# Shaping a minibinder for a lytic transglycosylase domain-containing protein

The target is a lytic transglycosylase domain-containing protein: MRTAASLLLLSLMVVSPASMSSPIAKGTLCFREAAERYGVSEIMLRAIAWHESRWKANALNDTLNRDGSEDVGVMQINSWWIEKRLPRYGITREHLWEPCLNIHIGAWIYADEIARHGNTWKAVGHYGSPNEKGQHWYIARVKKALEEVLAGEPESTRRKAAMPRPSGALTAKQIVIHTQN

The starting design is a 94-residue minibinder: SYKAQTEMLEIRFFEHMAQFKEEIAAAGDDNEEVEAIIDKYTAKIQALMAQLREAHAATKDPDLKATIEDMLKLFSEFLRFLEGFRQARRRARQ

Here is the predicted structure of the unmutated complex.
Amino acid sequence: MRTAASLLLLSLMVVSPASMSSPIAKGTLCFREAAERYGVSEIMLRAIAWHESRWKANALNDTLNRDGSEDVGVMQINSWWIEKRLPRYGITREHLWEPCLNIHIGAWIYADEIARHGNTWKAVGHYGSPNEKGQHWYIARVKKALEEVLAGEPESTRRKAAMPRPSGALTAKQIVIHTQN
Amino acid sequence: SYKAQTEMLEIRFFEHMAQFKEEIAAAGDDNEEVEAIIDKYTAKIQALMAQLREAHAATKDPDLKATIEDMLKLFSEFLRFLEGFRQARRRARQ
């Protein structure tokens, strides 16, 4: 369903990575805003970030990638992006420690994968790894993170109806939500 | 493909669960709004289940059929949760 009208709507959105070079909300995890801006699922962004960094802005992977690259911040932005894509927008490695900008860049990367693979687990796998074994491992990790994020109790939900964590791994039958007071 | 469609429906379900939690939290003690939110998400889950049943009927892949059956059980459990939540809220108003 990508038509000339769809491309026109994308061109009318005034948001670019360069417009995100200034912190919009200092020190915040702006998952909702980023999800809305890039047309991706907020809960999926939260789950990806939970797996990547446990929502920690100071997360750094500078040792585990075979190609010597690094992954920076909440969404673990790879140094390939830092070196090859982000500079044209005035975005530097130092900017990526700011959680809101980092999350916006991660949402952009995830939206790119959705455009290539559909809104499917394949897009999630490609966010995490270029090879099939790595993608399967990554999908399993994000599914576990999704289960953990969904089992968390927002302050307002806790006041009226706590949704207790279902037992077992996140599968089609593992979500049992009970009201407790 | 039916596999890709099934995966998209699964992702939509988790989006609906998260959105339900947020909307209920925001509604607070507004009982009319809580009832409307429950009705809305009941309809959304039922629509996902209808699409799953179509995919189940159409696919010949036995692994995908089993996955869809598990998803239908999960979505049904959430529908039961929604109705239980409605009844608990109604009792609390007394």

Every structure and outcome here is computed rather than measured, with each mutation judged by how good the interface of its predicted complex looks.

## Along helix 1 and across to helix 3

What happens when E7I+K21A replaces two charged residues on the binder's first helix? By the model, this candidate is far less likely to bind than the starting design, our initial parent sequence. Binder Glu7 rests against target Thr120 and Trp121 and hydrogen-bonds to the Trp121 backbone, while binder Lys21 bonds to the backbone of target Leu150 and Gly152. Neither new side chain can form such bonds. That is a plausible cause, but the candidate has no reliable predicted placement in which to check it.

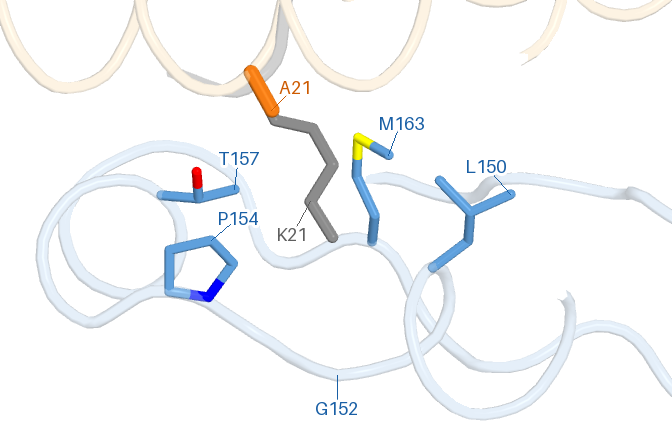
K21A is overlaid on the parent's pose near target Leu150, Gly152, Pro154 and Met163, with the old side chain gray, the new one orange and target residues blue. Throughout, dashed lines are the polar contacts of just the one model drawn; the discussion ignores those that don't recur across predictions.

How does E15L+E22Y fare on the same helix? Predicted binding becomes much less likely, and no convincing complex emerges. In the parent sequence, binder Glu15 hydrogen-bonds to target Ser41, and binder Glu22 forms a salt bridge with target Arg32. Leucine has no polar group and tyrosine no negative charge, so either mutation could be responsible.

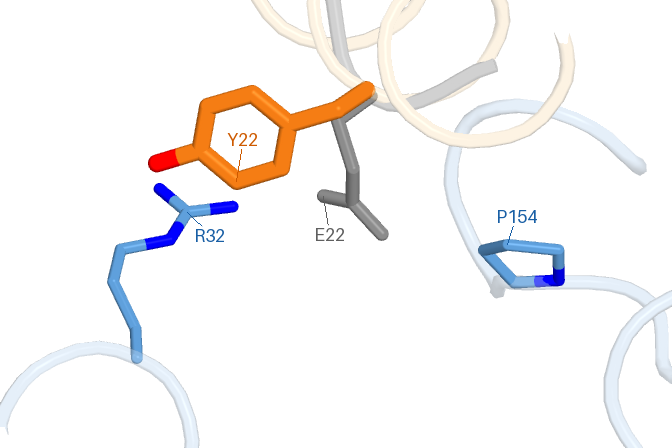
E22Y is overlaid on the parent's pose beside target Arg32 and Pro154.

What about E10F+L74E, which changes helices 1 and 3 together? The model rates it far less likely to bind and cannot place it with confidence. Phenylalanine cannot keep the hydrogen bond from binder Glu10 to target Trp121. Meanwhile, binder Leu74 lies against target Ala172 and Ile175, a nonpolar patch where burying a charge would probably be costly.

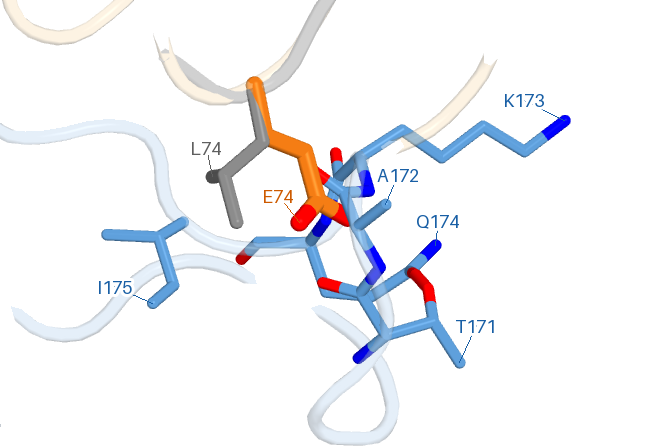
L74E is shown in the parent's pose with target Ala172, Lys173 and Ile175.

Does I11F+F81T, again spanning both helices, make a difference? It leaves the design much less likely to bind in the model, with an uncertain position on the target. Binder Ile11 nestles among target Met44, Thr120 and Trp121, and binder Phe81 covers target Met163 and Ile177. A ring may crowd the first site while threonine underfills the second, though the two effects cannot be separated.

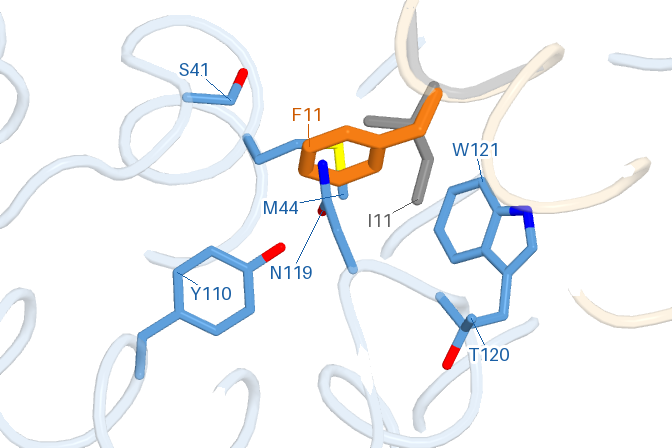
I11F is overlaid on the parent's pose among target Met44, Asn119, Thr120 and Trp121.

## The middle of helix 1

What does A18T do on its own? This candidate is predicted to be far less likely to bind. Binder Ala18 sits directly against target Ile43, and with threonine there the model finds no dependable arrangement. Threonine branches right next to the backbone and adds a hydroxyl, so this close approach may have room for little more than a methyl group.

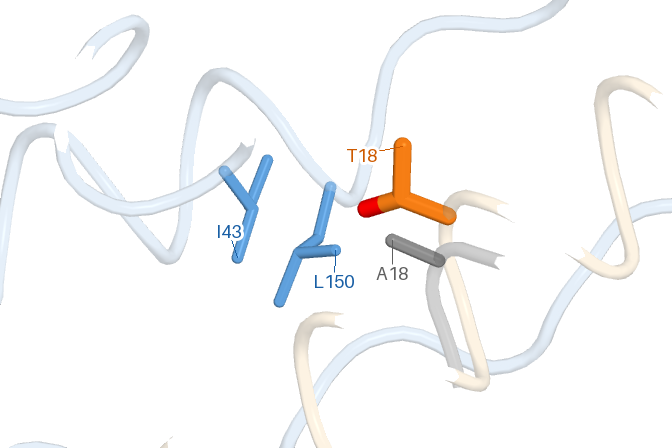
A18T is shown with target Ile43 and Leu150.

And E15N, one turn earlier? The modelled chance of binding falls sharply, leaving no trustworthy complex to inspect. Asparagine can form hydrogen bonds, but it is shorter than glutamate and neutral. Polarity alone therefore seems insufficient for the binder position facing target Ser41.

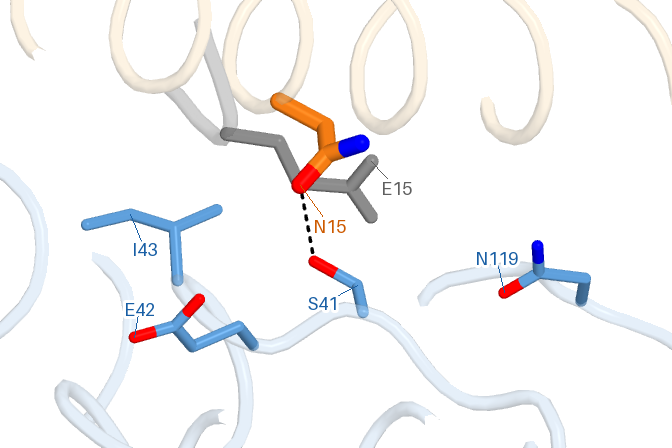
E15N appears beside target Ser41, Glu42 and Ile43.

What comes of adding a hydroxyl with F14Y? The candidate is more likely to bind, by the model, and becomes the parent sequence. Binder Tyr14 keeps the ring's contacts with target Leu146 and Leu150 but leaves Ile175. The whole binder shifts, so that its Glu10 now leans on target Trp121 and its Met17 parts from target Ile177. No new hydrogen bond appears for the hydroxyl, and the contacts do not clearly explain the gain.

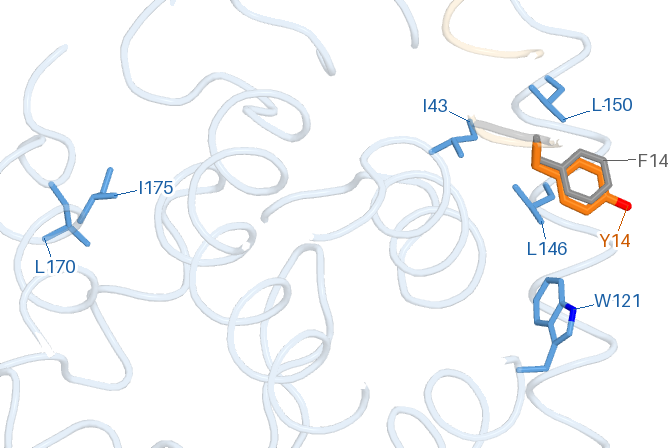
F14Y is surrounded by target Ile43, Trp121, Leu146, Leu150 and Ile175.

## Toward the two ends of helix 1

How does the new parent sequence respond to E10M+I11L? It becomes far less likely to bind, according to the model, which no longer settles on a clear placement. Methionine gives up the hydrogen bond between binder Glu10 and target Trp121. Leucine matches binder Ile11 in size but branches differently, which might spoil the fit against target Met44, Thr120 and Trp121.

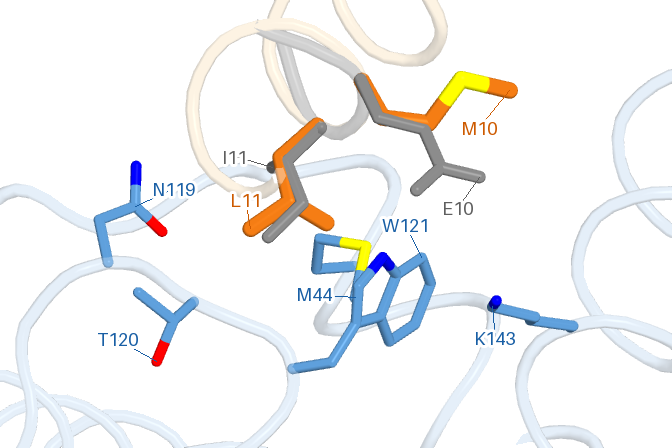
E10M+I11L is overlaid on the parent's pose near target Met44, Thr120 and Trp121.

Where does E10L+E22Q lead? Binding is much less likely in the prediction, and the docking is unreliable. Binder Glu22 by now lies against target Pro154 and Glu155, bonding to the backbone of Glu155 and Ser156. Glutamine could in principle make similar bonds, though without the charge. Leucine at binder position 10 cannot bond to target Trp121, so the damage could come from either end.

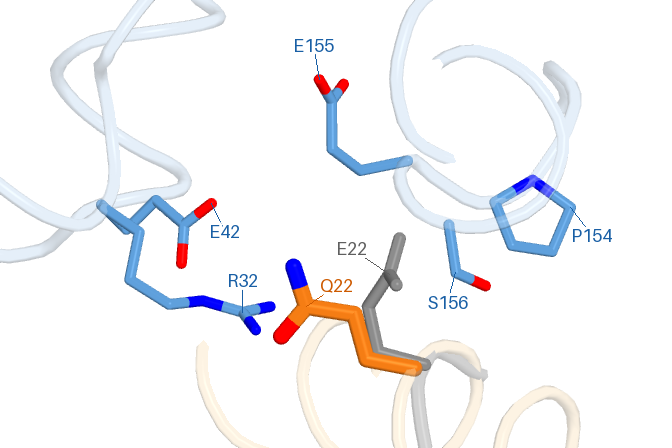
E22Q is shown in the parent's pose with target Arg32, Pro154, Glu155 and Ser156.

What if M8N+E15D shortens two side chains? The model finds this candidate more likely to bind, and both mutations join Tyr14 in the parent sequence. Where binder Met8 only grazes target Asn119, Asn8 sits against it and forms hydrogen bonds, including one between the two backbones. Binder Asp15 keeps the bond to target Ser41 and adds bonds to the backbone of Glu42 and Ile43. As the binder shifts, its Ile11 trades target Trp121 for Asn119.

Target Glu42 and Ile43 begin a helix, where exposed backbone NH groups often welcome a negative charge. That could explain why glutamate and aspartate both serve while neutral asparagine fares poorly, although this gain belongs to the pair of mutations.

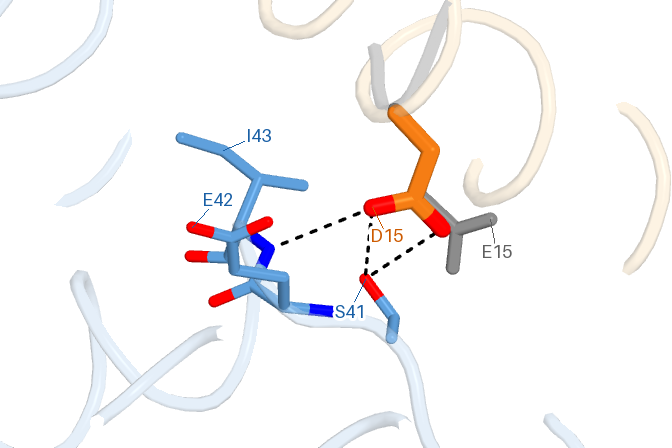
E15D is shown beside target Ser41, Glu42 and Ile43, with the earlier binder overlaid on the new pose.

What is the effect of E10P+A25V? Predicted binding is far less likely, and the binder's position is left in doubt. In this parent sequence, binder Glu10 hydrogen-bonds to target Trp121 and His178, and binder Ala25 touches target Thr157. Proline removes the bonding group and tends to disrupt helices, while valine may be too bulky for its spot.

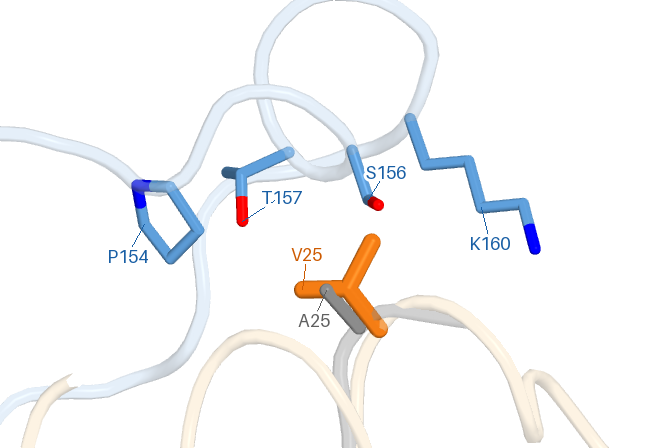
A25V is overlaid on the parent's pose near target Pro154, Ser156, Thr157 and Lys160.

## Binder Lys21 and its surroundings

How does Y14M+K21Y, removing one aromatic ring and adding another, compare? The model makes it much less likely to bind and offers no credible complex. Binder Tyr14 currently contacts target Leu146, Leu150 and Ile175 and hydrogen-bonds to His178, and methionine has neither its ring nor its hydroxyl. At binder position 21, a rigid tyrosine probably cannot mimic lysine's flexible reach to the backbone carbonyls of target Leu150 and Gly152.

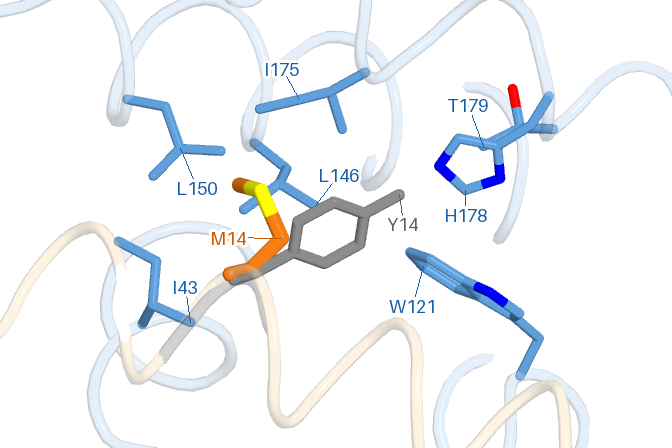
Y14M is shown in the parent's pose among target Leu146, Leu150, Ile175 and His178.

What about K21T+G28W, which reaches into the loop after helix 1? This candidate is far less likely to bind, by the model. Binder Thr21 loses lysine's bonds to target Leu150 and Gly152 and its contact with Pro154, and only brushes Met163. Binder position 28 makes no consistent contact as either glycine or tryptophan.

The binder also shifts. Its Asn8 keeps only a bond to the backbone of target Asn119 in place of its earlier contacts, and its Glu22 gains a salt bridge to target Arg32 while approaching the like-charged Glu42. Losing the lysine anchor may thus disturb the whole helix, though an effect of the loop mutation cannot be excluded.

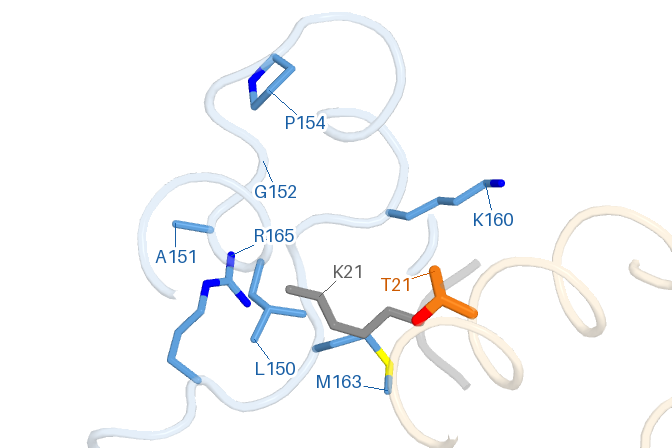
K21T appears with target Leu150, Gly152, Pro154 and Met163.

## The target loop at Asn119

What happens with neighboring aspartates, E7D+N8D? The predicted likelihood of binding rises, and this candidate becomes the parent sequence. The contacts hardly explain why: binder Asp7 still meets target Thr120 and Trp121 and bonds to the Trp121 backbone, while binder Asp8 engages target Asn119 just as asparagine does. Binder Asp15 even loses its bond to the backbone of target Glu42. A shorter side chain at position 7 might be easier to hold in place, but neither mutation is tested alone here.

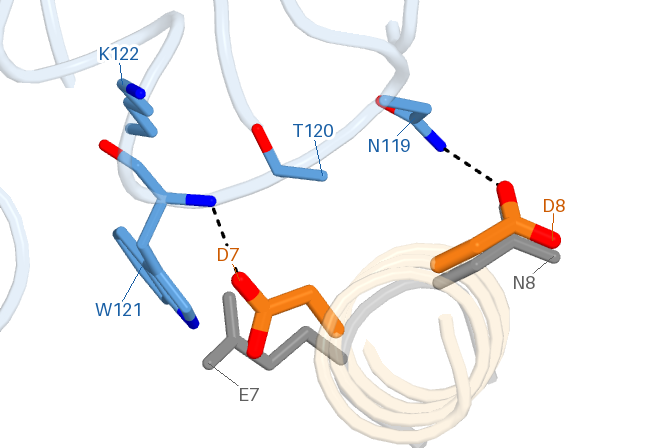
E7D+N8D is shown against target Asn119, Thr120, Trp121 and Lys122.

How does the smaller side chain of D8S do? By the model, it makes the design less likely to bind. Binder Ser8 retains the bond between its backbone and that of target Asn119, but the other hydrogen bond and the packing disappear as the binder shifts. Serine may be too short to engage Asn119 fully, and it also lacks aspartate's charge.

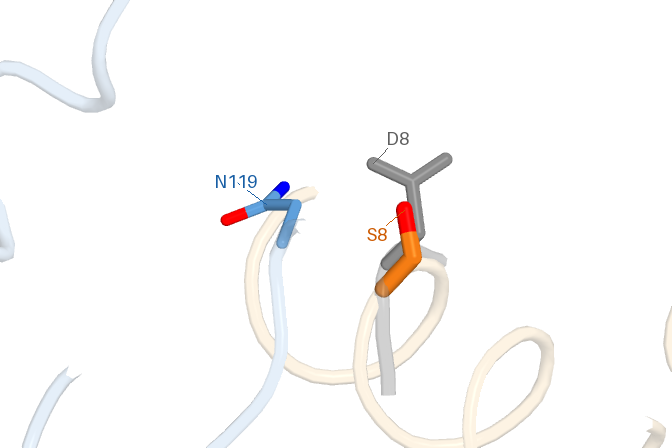
D8S is shown next to target Asn119.

And what does D8N+M17V bring? This candidate comes out less likely to bind in the model, so the parent sequence stands. Binder Asn8 keeps only the backbone bond to target Asn119. Binder Val17 gives up methionine's contact with target Ile175 and scarcely reaches Leu150, and in the shifted complex binder Asp15 loses its bond to the backbone of target Ile43. Since Asn8 engages Asn119 fully in an earlier parent sequence, the shorter valine may contribute by changing how the helix sits.

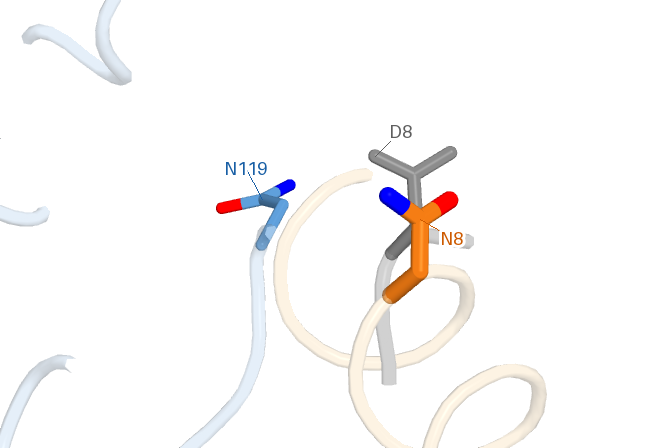
D8N appears alongside target Asn119.

## The whole interface

The best design overall carries E7D+M8D+F14Y+E15D, has a confidently predicted interface and is, by the model, far more likely to bind than the start: SYKAQTDDLEIRFYDHMAQFKEEIAAAGDDNEEVEAIIDKYTAKIQALMAQLREAHAATKDPDLKATIEDMLKLFSEFLRFLEGFRQARRRARQ

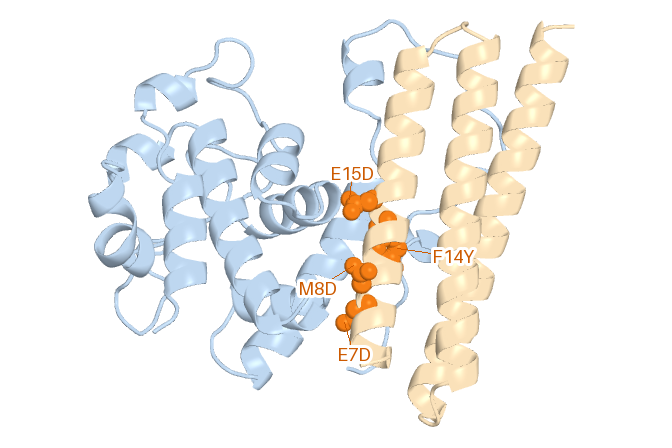
The final complex shows the target in pale blue and the binder in pale orange, with side chains that differ from the start as orange spheres.

The predictions favor a binder whose first helix combines a nonpolar center with polar anchors to the target's backbone. They prefer short acidic side chains at binder positions 7, 8 and 15, facing target Trp121, Asn119 and the Ser41 to Ile43 stretch respectively, though these preferences rest partly on paired mutations. Binder Glu10 bonds to target Trp121, binder Lys21 reaches target Leu150 and Gly152, and binder Glu22 bonds to target Glu155 and Ser156.

Among those anchors, the favored binder places Ile11 against target Met44, a tyrosine ring at position 14 against target Leu146 and Leu150, and a small Ala18 against target Ile43. In the final complex, that tyrosine also bonds to the backbone of target Ile177. Binder Met17 covers target Ile175, while helix 3 adds nonpolar support, with Met71 and Leu74 on target Ile177 and Phe81 on target Ala169.

The clearest things to avoid in the binder, from single mutations, are threonine at 18, asparagine at 15 and serine at 8. The predictions also disfavor every candidate that replaces Glu10, Ile11, Lys21 or Glu22, although each of those carries a second mutation that may share the blame.